The target is a DUF1292 domain-containing protein from Clostridia.

Target sequence: MRQAEKTDEQIIRTEMCDAEGYRYTYDLLTRESRATASYRLPLYSVRVTLVTPEGKETTAELSDVFADPGRAILFFDHIRENLATPIDLPYIFEDEFHS

Starting binder, a nanobody numbered sequentially along its chain: EVQLLESGGGLVQPGGSLRLSCAASGRTFSLLDMAWFRQAPGKERELVSEIKSDGSTKYADSVKGRFTISRDNSKNTLYLQMNSLKPEDTAVYYCNALLWSGFTLRGYWGQGTLVTVSS

A model of the two together, with the target as the first chain:
Amino acid sequence: MRQAEKTDEQIIRTEMCDAEGYRYTYDLLTRESRATASYRLPLYSVRVTLVTPEGKETTAELSDVFADPGRAILFFDHIRENLATPIDLPYIFEDEFHS
Amino acid sequence: EVQLLESGGGLVQPGGSLRLSCAASGRTFSLLDMAWFRQAPGKERELVSEIKSDGSTKYADSVKGRFTISRDNSKNTLYLQMNSLKPEDTAVYYCNALLWSGFTLRGYWGQGTLVTVSS
Repeated sequence: MRQAEKTDEQIIRTEMCDAEGYRYTYDLLTRESRATASYRLPLYSVRVTLVTPEGKETTAELSDVFADPGRAILFFDHIRENLATPIDLPYIFEDEFHS
Repeated sequence: EVQLLESGGGLVQPGGSLRLSCAASGRTFSLLDMAWFRQAPGKERELVSEIKSDGSTKYADSVKGRFTISRDNSKNTLYLQMNSLKPEDTAVYYCNALLWSGFTLRGYWGQGTLVTVSS
């Protein structure tokens, strides 16, 4: 049994779009990670969920890859505007954004 | 779970050198794409250099020719050799690692080490 790694993660923005019977959900998430007992590091994640017309759900996530909220927001807007799918997500990150 | 711990930061005069180290936990080190980022006061965190698991490297234009990234898989350690340091290199330097897990690309970050370049 795999333990949950991110107990304090929060969704700070969600956008949904329906296109051609597909439902796209884009989440921007944040959490604080401790590098030491006295130090907190805010981290940002993006998640794409796609539901097909048949009801099949696929999800992909870039977890804790951004340390800057501005870069995370720009990336979130980019994938939403282009209707990125779960399969696309990690490759878009590698091609256009790195944190 | 990957844990990253940076060391080697300090105060150095312009033109000087420092070597940063990042010790990584776990047996997945050879699978990691790793990078150094830095954040100067009032600025966004920026990529300094990366080294992929296949050994390929990339550098920000501002550090090319002065900085060298390397890794030692036998010691689970990432390095950044910084030569010809300038005041504009002053920043907290962060170790970053990326690991695939299914459809998740997971990022890991260290706590940072401060480099101050000042006369």

All structures and changes in binding described here are predictions, not measurements.

What does D33N/L98M do to the starting design? The binder's D33, in CDR1, sits near the like-charged target E94, while its CDR3 residue L98 packs against target V65, F93 and H98. Predicted binding is improved. N33 only grazes E94, M98 keeps leucine's partners, and the binder gains a backbone hydrogen bond from F103 to target E61 and packing of L105 against target V65. Less charge repulsion or a more flexible hydrophobic side chain could be responsible. This design becomes the parent, the best so far and the base for further edits.

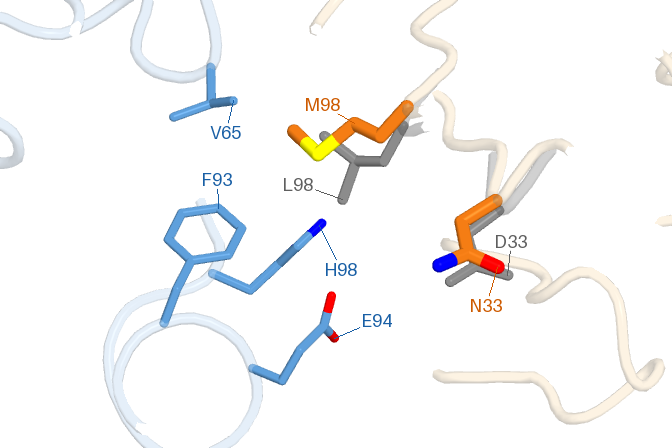
D33N/L98M beside target V65, F93, E94 and H98, with old side chains gray, new ones orange and target residues blue. Each close-up shows one of several predicted models, with close polar atoms joined by dashes; the description keeps to bonds found in a majority of the models.

How does R106P fare in CDR3, where the binder's arginine lies near another positive charge, target K6? Predicted affinity decreases sharply, and no reliable binding pose emerges. The neighboring binder residues 105 and 107 hydrogen-bond to a target strand through their backbones, and proline's rigid ring probably distorts that pairing.

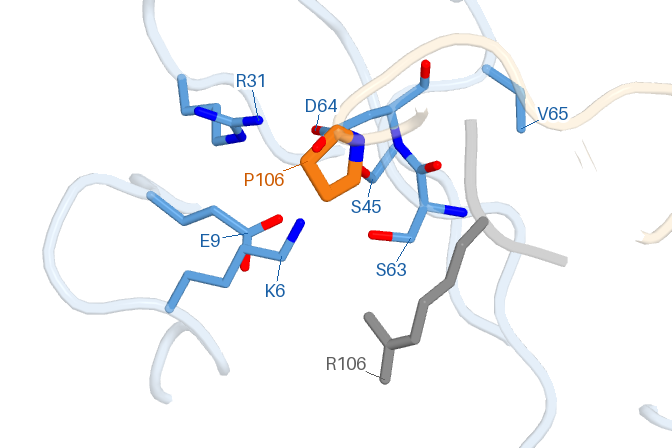
R106P overlaid on the parent's pose, near target K6, S63, D64 and V65.

What follows from K52Y, which replaces a CDR2 lysine that forms a salt bridge with target E94? The variant is predicted to bind more weakly. It docks differently, with Y52 against target L43 and A67. A bulky aromatic ring may fit the original site poorly or favor this other hydrophobic patch.

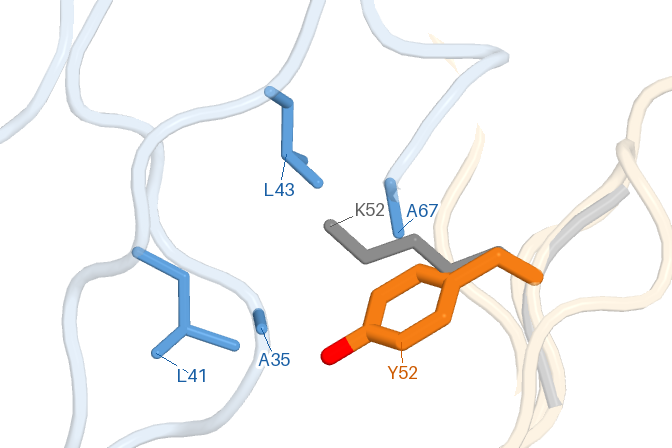
K52Y near target A35, L41, L43 and A67, with the parent overlaid on the new pose.

What happens with G107D, at a CDR3 glycine whose backbone hydrogen-bonds to target S63? This is a far poorer predicted binder, with no dependable pose. Aspartate would bring a negative charge close to the target's hydrophobic V65 and acidic D64, likely an unfavorable setting.

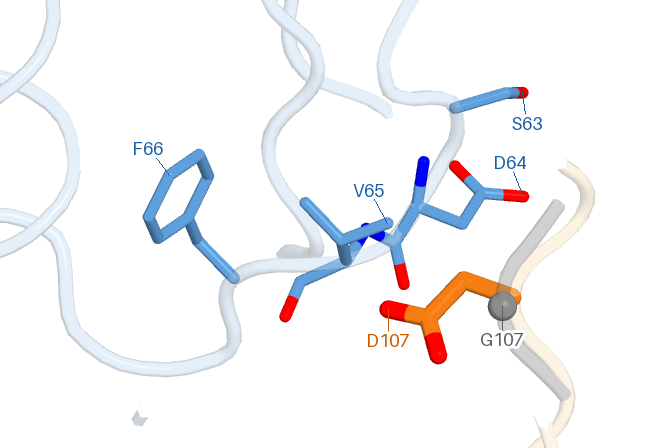
G107D overlaid on the parent's pose, beside target S63, D64, V65 and F66.

How does the binder respond to F103L? Its CDR3 phenylalanine rests on target A60 and makes a backbone hydrogen bond with target E61. Predicted affinity increases. Leucine keeps the same contacts, so they do not explain the gain, though a smaller hydrophobic group may sit more easily against the strand. The parent now carries L103.

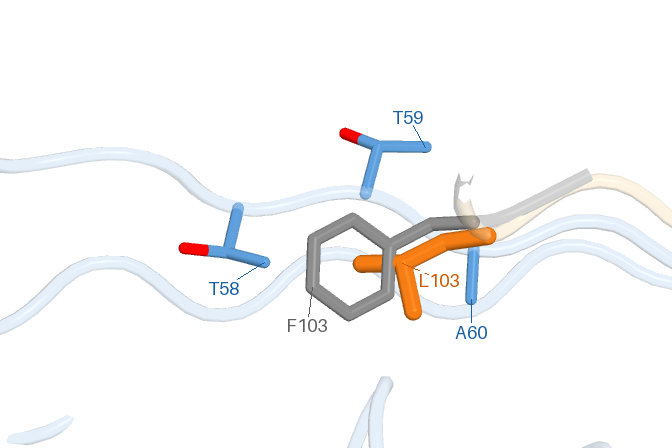
F103L beside target T58, T59 and A60.

What does K52R do at the binder's salt bridge with target E94? Predicted binding is essentially unchanged. Arginine forms the same bridge, suggesting that either long, positive side chain serves here. The parent keeps K52.

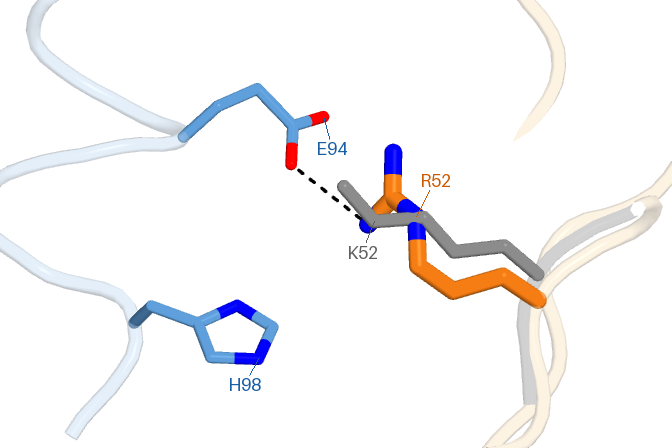
K52R beside target E94 and H98.

What comes of T28G/M34I, at CDR1 positions with no lasting target contact? Predicted affinity is lower. The new residues also lack steady contacts, leaving the loss unexplained by the interface. A change in loop flexibility or the nanobody's internal packing is possible.

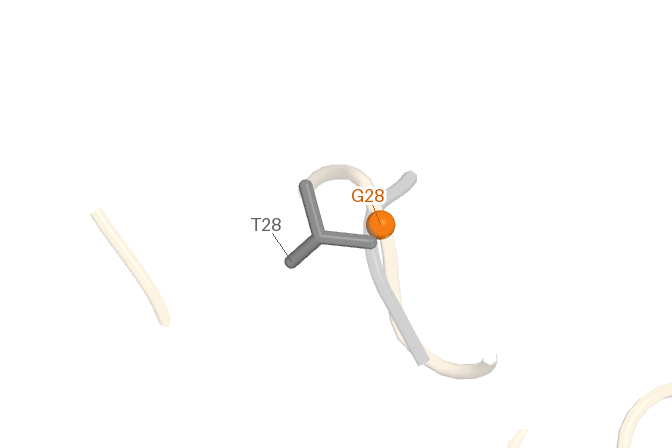
T28G, with no target residue close enough to draw.

How does K52E/L103F/T104L/Y108N compare with the parent? On the binder, K52 pairs with target E94, L103 contacts target A60 and E61, T104 brushes target E61 and S63, and Y108 has no steady partner. Predicted binding is greatly reduced, and the variant cannot be placed with confidence. E52 would face a like charge in E94, and F103 reverses an earlier gain, but the individual effects cannot be separated.

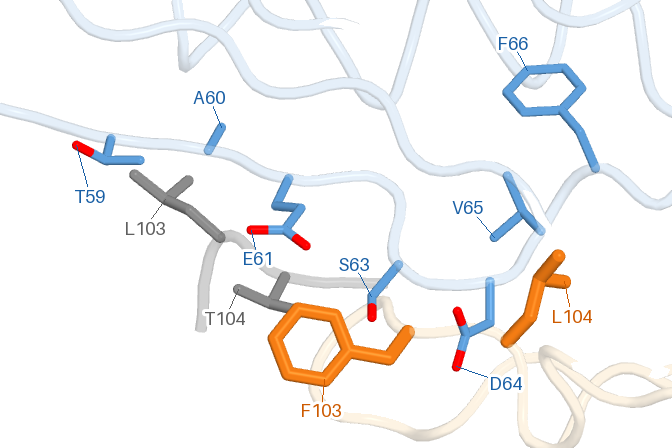
L103F/T104L overlaid on the parent's pose, near target T59, A60, E61 and S63.

What about L103V/L105R/G107T/Y108E, all in CDR3? The binder's L103, L105 and G107 make backbone hydrogen bonds along target E61 and S63. L103 also touches target A60, L105 nestles against target L62, V65 and F93, and Y108 makes no consistent contact. The variant is predicted to bind much more weakly and has no convincing pose. Putting arginine into the hydrophobic site of L105 is a plausible cause, although any of the edits could contribute.

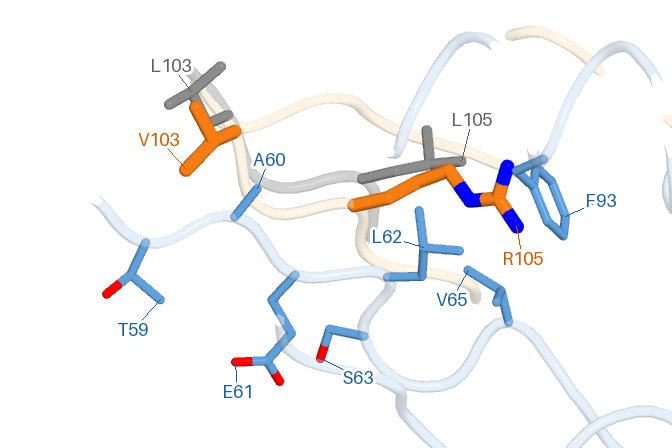
L103V/L105R overlaid on the parent's pose, near target A60, E61, L62, V65 and F93.

What is the effect of L32Y/K52R/S101T/G107A? The binder's L32 and S101 have no steady partners, K52 pairs with target E94, and G107 hydrogen-bonds to the backbone of target S63. The result is a better predicted binder. Y32 and T101 still lack steady contacts and R52 keeps the salt bridge, while A107 retains its backbone bond and adds packing against target V65. Binder W100 gains contact with target L62, and binder W109 loses target A67. Alanine's methyl group may fill a small hydrophobic space, but it was not tried alone. All four edits pass into the parent.

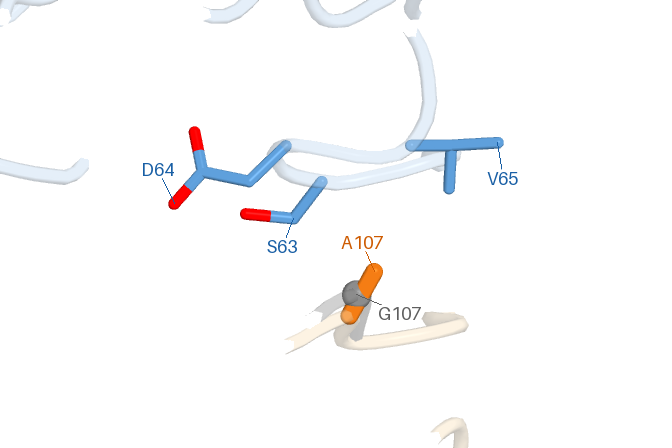
G107A beside target S63, D64 and V65.

Where does K58R/L105V lead? The binder's K58, in CDR2, leans on target H98, and its L105 combines backbone bonds to the target strand with packing against L62, V65 and F93. Predicted affinity decreases. R58 adds a hydrogen bond to H98, and V105 keeps the backbone bonds and L62 but no longer reaches V65 or F93. Binder L103 picks up target P86, while binder L47 and W100 lose target F97 and L62, respectively. Valine may be too short for this site, though R58 could share responsibility.

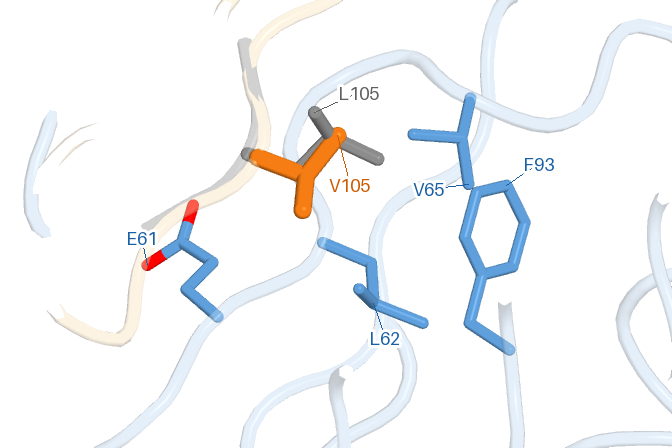
L105V beside target E61, L62, V65 and F93.

What does E50I/L103R/L105F/R106L bring? The binder's E50, in CDR2, hydrogen-bonds to target H98. Its L103 and L105 lie along the strand, packing on target A60 and the L62, V65 and F93 patch, and its R106, still near target K6, now has a salt bridge to target E5. Predicted affinity is far lower. The strand's backbone bonds survive, but I50 loses the H98 bond, R103 leaves A60 and L106 gives up E5. F105 trades V65 for target P90 and E94. Binder T104 packs against target E61, while binder R52 loses its salt bridge and W100 loses target L62. Backbone pairing apparently cannot offset so many side-chain losses.

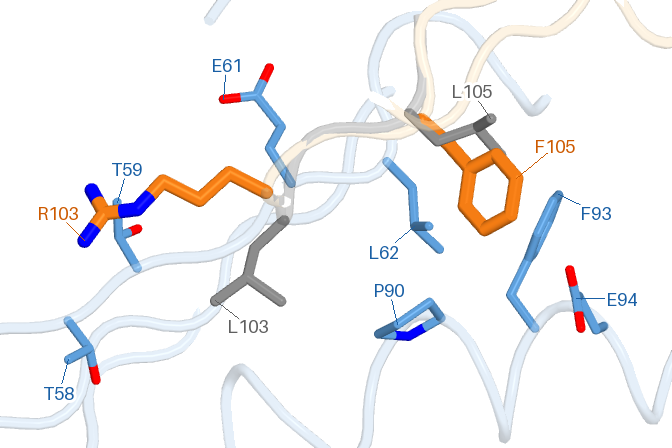
L103R/L105F near target T58, E61, L62, P90, F93 and E94.

How does R52Q play out, given that the binder's arginine pairs with target E94? Predicted binding stays about the same. Glutamine makes no steady target contact, so the salt bridge seems to contribute little. This suggests that the earlier K52Y result owed more to the added ring than to the lost charge. The parent retains R52.

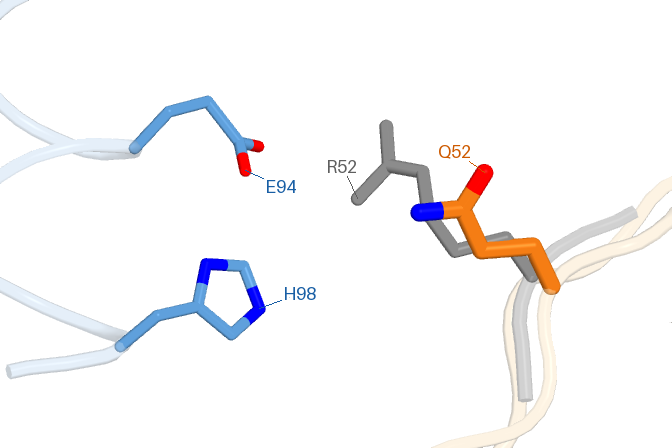
R52Q beside target E94 and H98.

What results from Y32L/N33D/M98R/L103F? In the parent, Y32 and N33 have no steady partners, M98 packs against target F93 and F97, and L103 contacts target A60 and E61. Predicted binding is reduced. L32 and D33 make no lasting contacts, and R98 keeps F97 but loses F93. F103 shifts to target I87 and P90, giving up A60 and the E61 backbone bond, while binder T104 packs against E61. A charge among aromatic rings and looser strand pairing are both plausible costs.

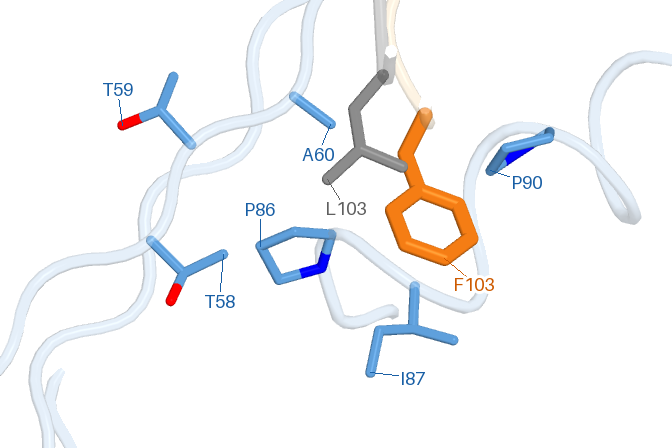
L103F near target A60, P86, I87 and P90.

How does R52Y/T104P/R106L/A107V perform? The binder's R52 and R106 form salt bridges with target E94 and E5, respectively, T104 skims target E61, and A107 contacts target S63 and V65. This variant is predicted to bind far more weakly, with no trustworthy pose. Proline could disrupt the paired strand and valine could crowd V65. Tyrosine at 52 was also unfavorable alone, so no single cause can be assigned.

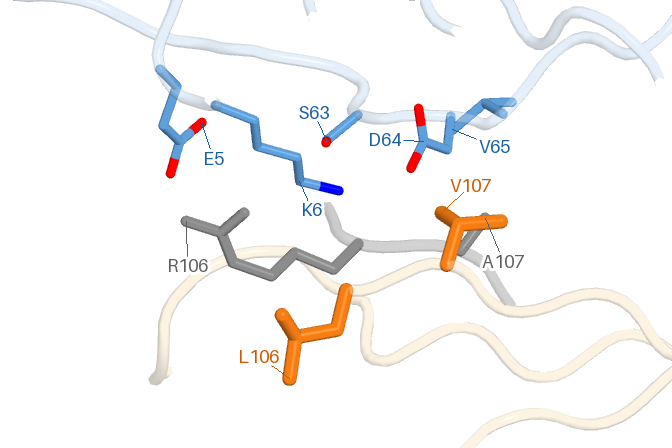
R106L/A107V overlaid on the parent's pose, near target E5, K6, S63 and V65.

What happens under M98D/L103P? The binder's M98 lies against target F93 and F97, and its L103 packs on target A60 while bonding to the backbone of target E61. Predicted affinity falls steeply, and no pose is well supported. Aspartate would put a charge against aromatic rings, and proline restricts the backbone where it meets the target strand. Either could account for the loss.

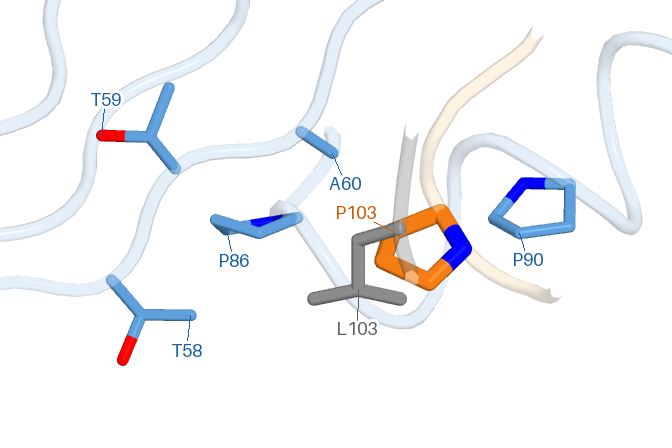
L103P overlaid on the parent's pose, near target T58, T59, A60, P86 and P90.

The best design overall is the parent from the tenth round, carrying L32Y/D33N/K52R/L98M/S101T/F103L/G107A. Its predicted affinity is much higher than the starting design's, and its interface is modelled with confidence.

Final sequence: EVQLLESGGGLVQPGGSLRLSCAASGRTFSLYNMAWFRQAPGKERELVSEIRSDGSTKYADSVKGRFTISRDNSKNTLYLQMNSLKPEDTAVYYCNAMLWTGLTLRAYWGQGTLVTVSS

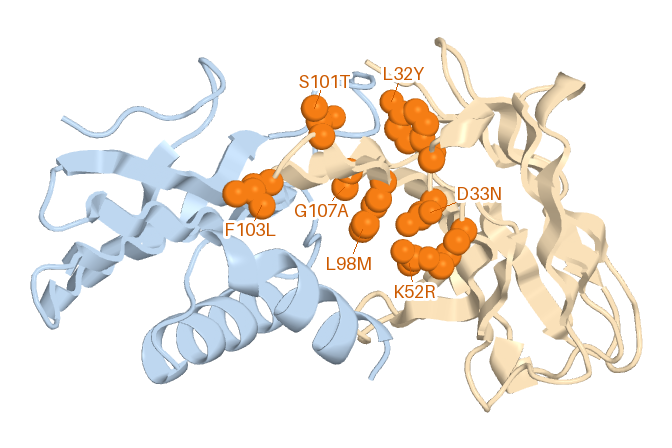
The final complex, with the target pale blue, the binder pale orange and side chains that differ from the start as orange spheres.

For this target, the predictions favor a CDR3 that pairs with the strand at target E61 and S63 through the backbones of binder positions 103, 105 and 107. The preferred side chains are hydrophobic and matched to their spaces: leucine at 103 against target A60, leucine at 105 against target L62, V65 and F93, and small alanine at 107 beside target V65. Binder M98 and W100 extend this packing to target F97 and P90, supported by framework residues F37 and L47 on target F97 and W109 on target L43.

Around that core, the favored design keeps polar contacts from binder E50 to target H98 and from binder R106 to target E5, though their individual value is untested. Binder position 52 accepts lysine, arginine or glutamine, and neutral asparagine at 33 avoids a like charge near target E94. The predictions disfavor proline at 106, aspartate at 107 and tyrosine at 52. Combined edits also caution against proline elsewhere in the paired segment, charges at 98, 103 or 105, and a shorter or bulkier replacement for L105.